# Nanobody substitutions against a HEAT repeat protein

The target is a HEAT repeat domain-containing protein from Solimonas: MNSILTRLLLDVLRAASAETYLKAQDEALPLAARQYGELAAEAQDNPDPALRIEALELVALLGQADADNLLLACIHGDTESRVAEHAKALLYRLTVARNVMESGQMSEAGLAEHQARRRRRSAEARYRK

The starting nanobody, numbered sequentially like the target, is: QVQLVESGGGSVQPGGSLRLSCVVSGYTSPFILPGWFRQVPGKGLEWVSGIWREDDTTYYADSVKGRFTISQDNAKNTVYLQMNSLKPEDTAMYYCAAAFYDDELGRLKTYWGKGTQVTVSS

This is the structural model for those sequences.
Amino acid sequence: MNSILTRLLLDVLRAASAETYLKAQDEALPLAARQYGELAAEAQDNPDPALRIEALELVALLGQADADNLLLACIHGDTESRVAEHAKALLYRLTVARNVMESGQMSEAGLAEHQARRRRRSAEARYRK
Amino acid sequence: QVQLVESGGGSVQPGGSLRLSCVVSGYTSPFILPGWFRQVPGKGLEWVSGIWREDDTTYYADSVKGRFTISQDNAKNTVYLQMNSLKPEDTAMYYCAAAFYDDELGRLKTYWGKGTQVTVSS
Repeated sequence: MNSILTRLLLDVLRAASAETYLKAQDEALPLAARQYGELAAEAQDNPDPALRIEALELVALLGQADADNLLLACIHGDTESRVAEHAKALLYRLTVARNVMESGQMSEAGLAEHQARRRRRSAEARYRK
Repeated sequence: QVQLVESGGGSVQPGGSLRLSCVVSGYTSPFILPGWFRQVPGKGLEWVSGIWREDDTTYYADSVKGRFTISQDNAKNTVYLQMNSLKPEDTAMYYCAAAFYDDELGRLKTYWGKGTQVTVSS
């Protein structure tokens, strides 16, 4: 088990606000990219379904070539329904983003800005109460 | 060879309703993620709604939640978008899309219809 990546995922899970959640994700992303095999293992095998969900969020944010395969594996293989449902939503969003980029309707920078706004809105919704 | 054919577009006053249909044919493997996109004149392509074919799990853009309902009839290979409480900002060309898993690419690949126009104006 990668204690550093797992600790960064715990920081994301334990974030108390949208701002700290986004910052925790930003802190984790460079290590998650460098140790993508370990990120994939956290997404598939971590015993805590909440940590699997946060690992899947980073998989989708990184958007690497094998993200679809990993998300589909979780959709079909994860025993926790909320993890599978979350993976479905992420795969749909990743597919939508790819379709918009490939259509030529939005530049790479424009898509990045759009995704950042969506990410912020989602984080705000997570803590709205 | 894969064909998606939309229908049900038209003109309606604000507050009105329309139901779009999309028939998927010409495929050799099941489509996984049918859905709807729209393009507002002068703006880029916007995702509207999607549905997971296997279990009817649905997804909606925030701008349409509570007003639009996606559904499907898998026996007819048809996907529907019920659009209620229509607003002028819903005016757009609506495209049906369906994603299939491509084993060689290791990812989903999307096919598109030609679109159907929806116009909401007083």

Every structure and binding outcome here comes from computational prediction, not from measurement.

## The CDR2 and CDR3 contacts

Trial 1 combines Gly50Asp, Thr57Ile and Tyr59Leu in CDR2 with Arg107Thr in CDR3. As long as these are included, the binder is predicted to fall far short of its parent, the best design so far. In the parent, Tyr59 lies against target Lys88, Ala89 and Tyr92, and Arg107 forms a salt bridge with target Glu102. The variant has no reliable pose, so its contacts cannot explain the loss.

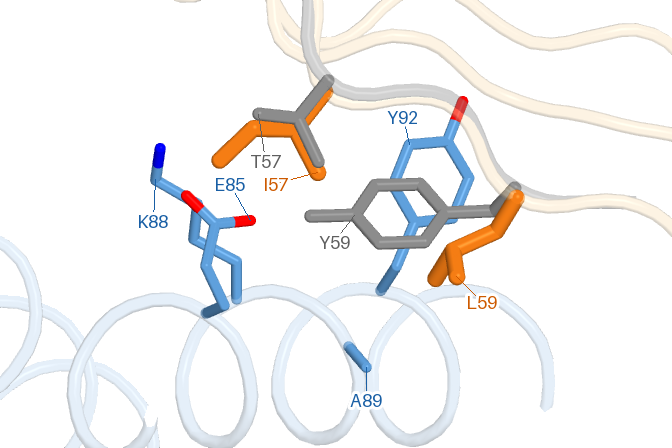
Tyr59Leu and Thr57Ile, overlaid on the parent's pose near target Glu85, Lys88, Ala89 and Tyr92, with old side chains gray, new ones orange and target residues blue. Only one of the repeated predictions is pictured each time, with dashes for its possible hydrogen bonds; some don't hold up in repeat predictions, and the text doesn't count them.

In trial 2, if Gly106Pro, Arg107Tyr and Thr110Gly are applied to CDR3, predicted binding goes down sharply. Glycine cannot supply Thr110's side-chain contact with target Asn99, tyrosine lacks Arg107's charge, and proline restricts the backbone. Any of these could matter, but the model cannot place the variant with confidence.

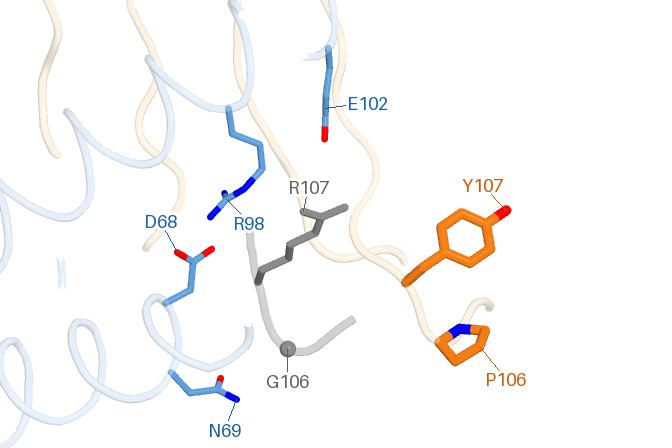
Arg107Tyr and Gly106Pro, overlaid on the parent's pose near target Asp68, Asn69, Arg98 and Glu102.

For trial 3, the model suggests that Trp52Tyr, Thr57Ser and Tyr101Arg leave affinity lower than before. The parent's Trp52 covers target Ile75, Lys88 and Leu91, while its Tyr101 hydrogen-bonds to target Asn69 and rests on Leu72. A smaller ring and a charged side chain may suit these largely nonpolar patches less well, though the new pose is uncertain.

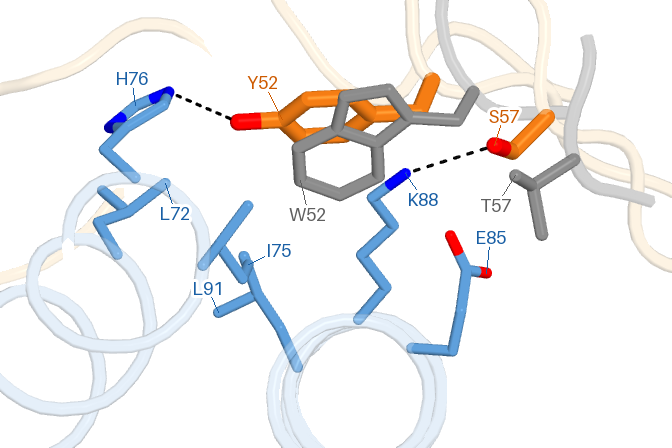
Trp52Tyr and Thr57Ser near target Leu72, Ile75, His76, Glu85, Lys88 and Leu91.

The trial 4 binder, bearing Asp55Gly, Thr57Lys, Tyr59Leu and Thr110Arg, is predicted to engage the target less tightly than the parent does. It gives up the salt bridge from Asp55 to target Lys88 and puts a positive charge near that lysine. Repulsion is plausible, but no dependable pose supports it. The starting design remains the parent.

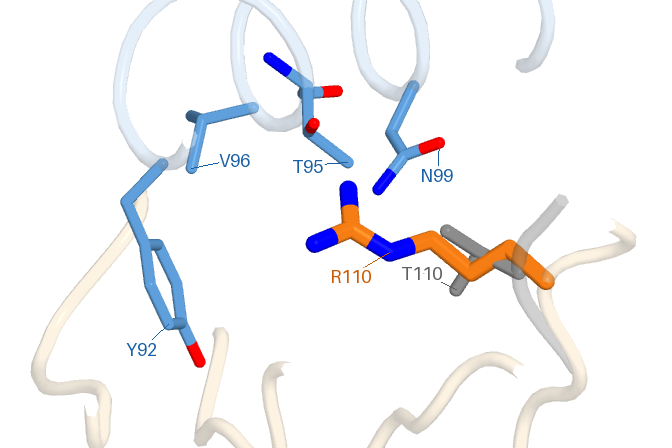
Thr110Arg, overlaid on the parent's pose near target Tyr92, Thr95, Val96 and Asn99.

## The surface around target Tyr92

The trial 5 variant, Tyr59Trp alone, is likely to bind far more avidly than the parent. Tryptophan meets the same target residues as tyrosine: Lys88, Ala89 and Tyr92. Around it, the binder's Trp47 and Ser49 backbone gain hydrogen bonds to target Tyr92, Pro34 loses its own, and Leu33 reaches target Thr95. The broader ring probably seats this helix better against the binder. Trp59 is carried forward.

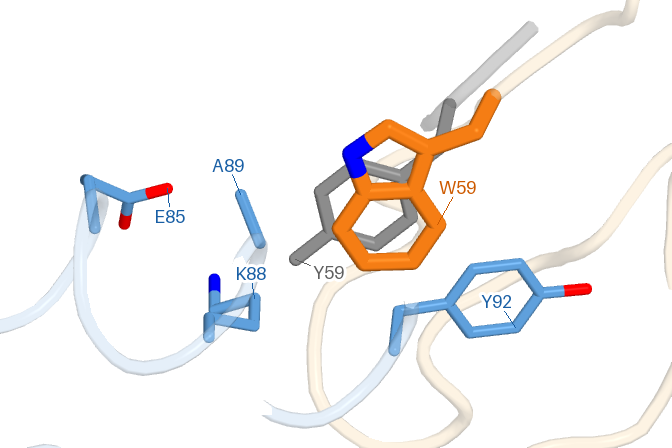
Tyr59Trp near target Glu85, Lys88, Ala89 and Tyr92.

Trial 6 makes Leu33Met in CDR1, with Trp52Phe and Trp59Tyr. As long as all three are included, the binder is expected to underperform the parent badly. Met33 reaches target Leu91, but Phe52 loses that contact, Tyr59 leaves target Lys88, and Arg107's salt bridge breaks. Undoing the previous gain is the natural suspect, although it is not isolated here.

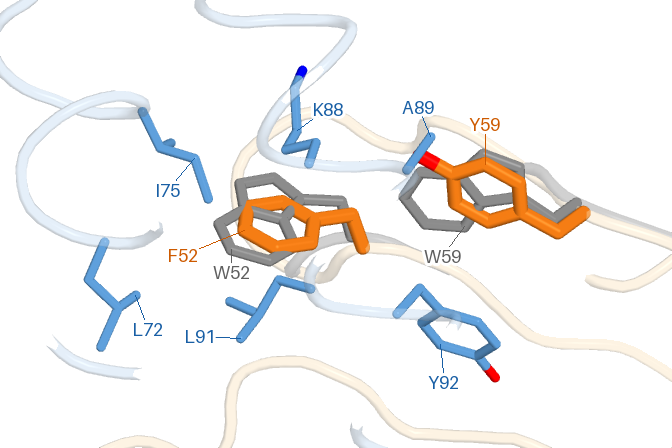
Trp52Phe and Trp59Tyr near target Leu72, Ile75, Lys88, Ala89, Leu91 and Tyr92.

## CDR1 and its neighbors

In trial 7, if Ile32Tyr, Pro34Gly, Ile51Val and Arg107Ile are applied, computed binding goes down. Tyr32 finds new contacts with target Leu72 and His76. However, Ile107 cannot pair with target Glu102, and the backbone hydrogen bonds from Gly50 to target Tyr92 and from Gly106 to target Asn69 disappear. The polar losses may outweigh the added packing.

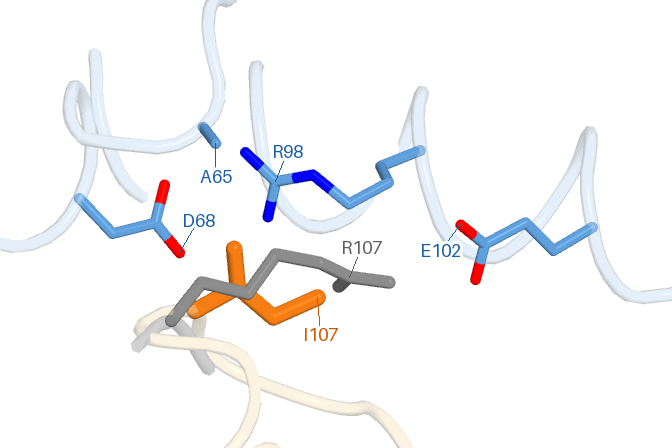
Arg107Ile near target Ala65, Asp68, Arg98 and Glu102.

For trial 8, the model suggests that Phe31Leu, Pro34Ala, Gly35Tyr and Gly106Phe raise affinity. Where Gly35 only grazed target Tyr92, Tyr35 lies against Tyr92 and Val96 and hydrogen-bonds to Thr95. Its ring and hydroxyl suit this mixed surface. Leu31 and Ala34 make no lasting contact, and Phe106 keeps the backbone bond to target Asn69. Tyr35 is thus the likeliest contributor, but all four substitutions pass together into the new parent.

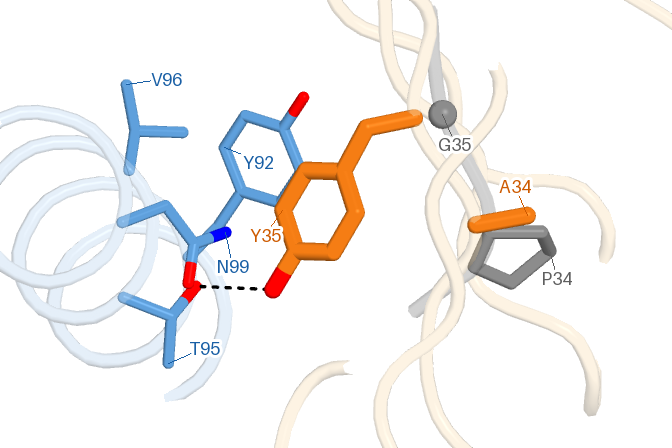
Gly35Tyr and Pro34Ala near target Tyr92, Thr95, Val96 and Asn99.

The trial 9 binder, bearing Ala34Asn, Tyr101Ser and Arg107Met, is modelled to engage the target less tightly than the parent does. Serine loses Tyr101's hold on target Asn69 and Leu72, presumably because it is too short. Met107 still lies along target Asp68 and Arg98 but cannot form the salt bridge. Either loss could contribute.

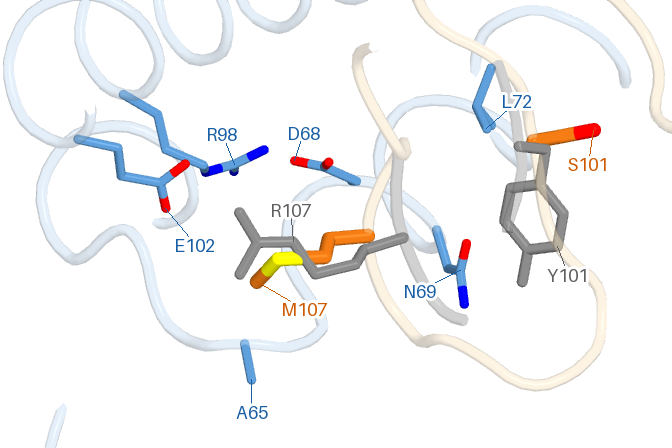
Arg107Met and Tyr101Ser near target Ala65, Asp68, Asn69, Leu72, Arg98 and Glu102.

The trial 10 variant, with Leu33Ile, Tyr35Gly and Phe100Ile, is likely to bind far less avidly than the parent. Gly35 surrenders all of the tyrosine's contacts, and Ile33 no longer reaches target Thr95. Binder position 100 has no stable contact before or after. The result fits the idea that covering this stretch of target helix matters.

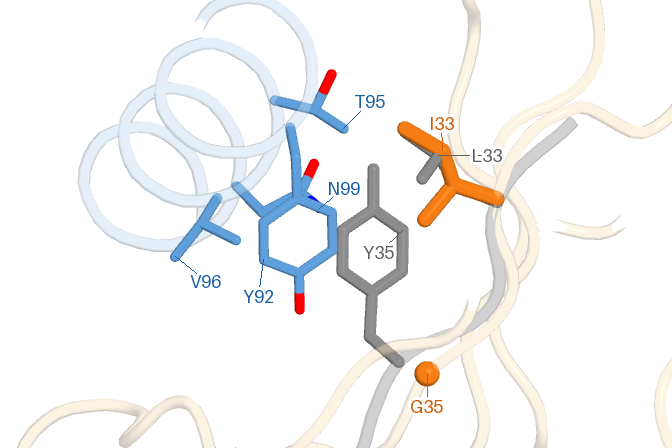
Tyr35Gly and Leu33Ile near target Tyr92, Thr95, Val96 and Asn99.

Trial 11 introduces Tyr35Ile, Tyr101His and Leu108Phe. As long as these are included, the binder is predicted to trail the parent by a wide margin. Both tyrosines had combined packing with a hydrogen bond, and Leu108 had rested on target Leu91. With no trustworthy pose, the responsible change cannot be identified.

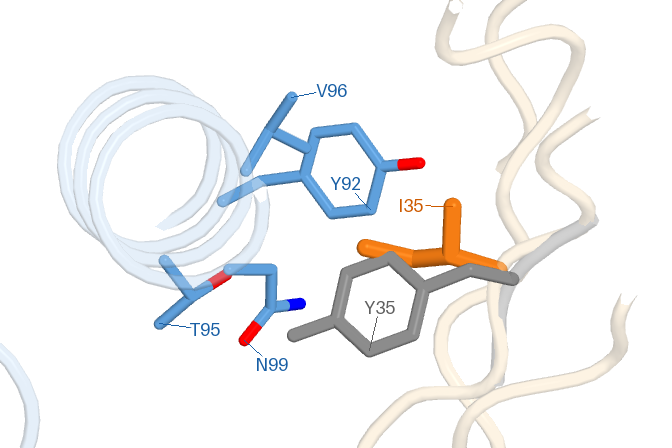
Tyr35Ile, overlaid on the parent's pose near target Tyr92, Thr95, Val96 and Asn99.

In trial 12, if Ala34Ser, Tyr35Trp, Ile51Phe and Phe106Arg are applied, predicted binding drops. Trp35 touches target Tyr92 and Thr95 but loses the Val96 contact and the hydrogen bond to Thr95. Ser34 and Phe51 stay off the target, and Arg106 retains the backbone bond. This suggests that binder position 35 needs tyrosine's shape and hydroxyl more than bulk.

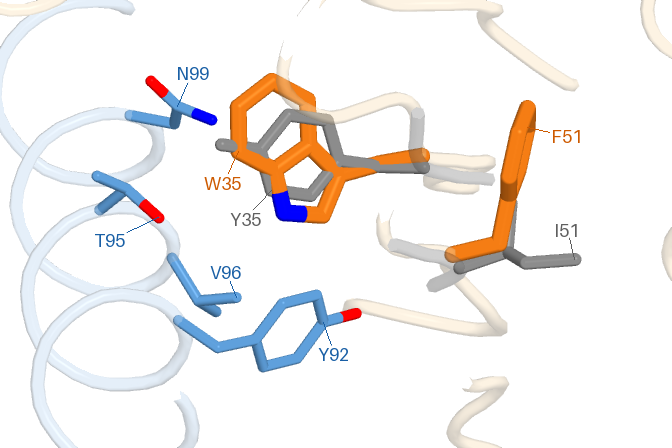
Tyr35Trp and Ile51Phe near target Tyr92, Thr95, Val96 and Asn99.

## The patches around target Asn69 and Lys88

For trial 13, the model suggests that Tyr101Trp leaves affinity about where it was. Tryptophan keeps the packing on target Asn69 and Leu72 and adds Asp68, while the hydrogen bonds from binder positions 101 and 106 to Asn69 vanish. Extra surface apparently offsets them. The trial 8 design stays the parent.

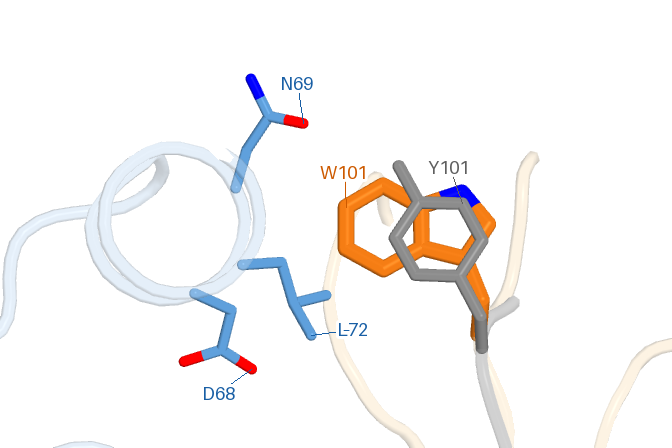
Tyr101Trp near target Asp68, Asn69 and Leu72.

The trial 14 binder, bearing Trp52Phe, Trp59Phe and Phe106Arg, is expected to engage the target about as tightly as the parent does, and is not retained. Phe52 loses target Leu91, Phe59 trades target Lys88 for Ala89, and Arg106 keeps the bond to target Asn69. Smaller rings are tolerated in this combination, so size alone cannot explain trials 5 and 6. The contacts do not reveal why.

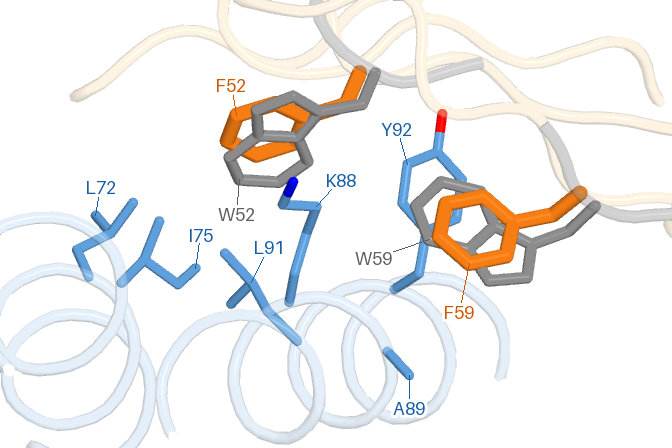
Trp52Phe and Trp59Phe near target Leu72, Ile75, Lys88, Ala89, Leu91 and Tyr92.

The trial 15 variant, Thr57Tyr alone, is likely to bind far less avidly than the parent. Thr57 now both hydrogen-bonds to target Lys88 and packs against it, whereas tyrosine hardly reaches it. Across the interface, the binder's Tyr101 and Phe106 also lose contacts with target Asn69. The long ring probably misplaces the hydroxyl and disturbs the overall fit.

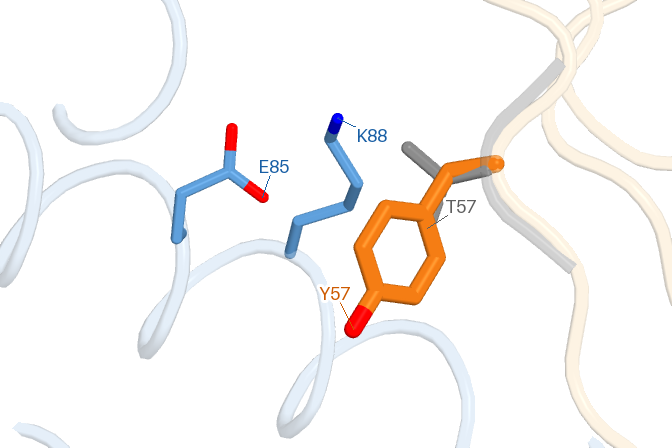
Thr57Tyr near target Glu85 and Lys88.

## CDR3 near target Asp68

Trial 16 combines Leu33Met, Tyr101Trp and Leu108Ile. As long as these are included, the binder is predicted to outbind the parent. Ile108 keeps its backbone bond to target Asp68 and extends its packing from Leu91 to Asp68, Leu72 and Thr95. Met33 adds target Leu91, while Trp101 covers Asn69 and Leu72 without a hydrogen bond. Since Tyr101Trp alone changed little, closer nonpolar packing by Met33, Ile108 or both is the likelier cause. All three are carried forward.

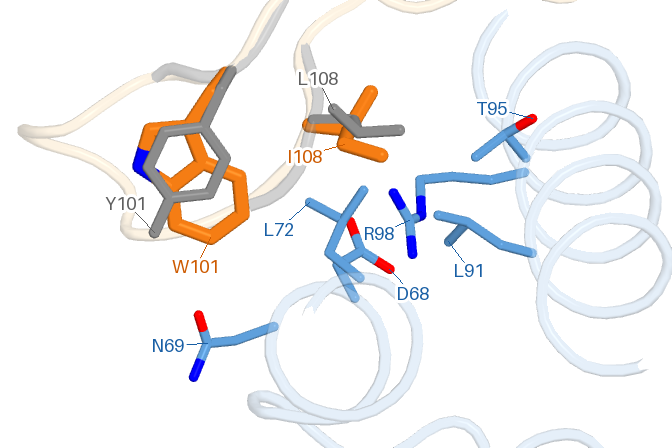
Leu108Ile and Tyr101Trp near target Asp68, Asn69, Leu72, Leu91, Thr95 and Arg98.

In trial 17, if Arg107Glu is applied, computed binding goes down. Arg107 lies along target Asp68 and Arg98, despite sharing the latter's charge. Glutamate might seem a better partner for Arg98, yet it loses that contact and only brushes Asp68. The shorter, acidic side chain probably packs less well and is repelled by Asp68.

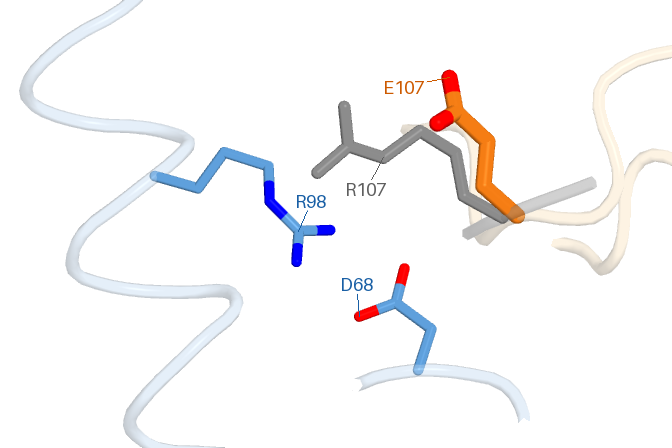
Arg107Glu near target Asp68 and Arg98.

## What the target wants

The best design is that of trial 16, predicted with a confident interface to bind far better than the start: QVQLVESGGGSVQPGGSLRLSCVVSGYTSPLIMAYWFRQVPGKGLEWVSGIWREDDTTWYADSVKGRFTISQDNAKNTVYLQMNSLKPEDTAMYYCAAAFWDDELFRIKTYWGKGTQVTVSS

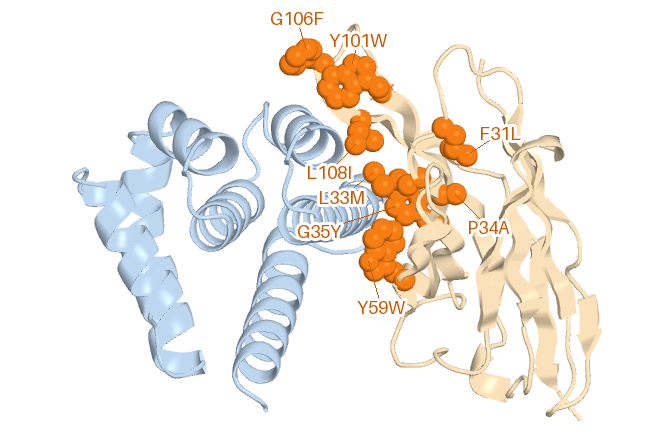
The final complex, with the target pale blue, the binder pale orange and side chains that differ from the start as orange spheres.

The predictions favor an aromatic enclosure around target Tyr92, built from the binder's Tyr35, Trp47 and Trp59, with Tyr35 also hydrogen-bonding to target Thr95. They favor nonpolar cover for target Leu72, Ile75 and Leu91, supplied by Met33, Ile108 and aromatic rings at binder positions 52 and 101. At the edges, the preferred design keeps the binder's Asp55 and compact Thr57 against target Lys88, Arg107 along target Asp68 and Arg98, and Thr110 on target Asn99.

The clearest substitutions to avoid, each predicted to weaken binding alone, are tyrosine at binder position 57 and glutamate at 107. Replacing Tyr35 or putting a nonaromatic residue at 59 or 101 also looks unfavorable, although that evidence comes only from combined substitutions.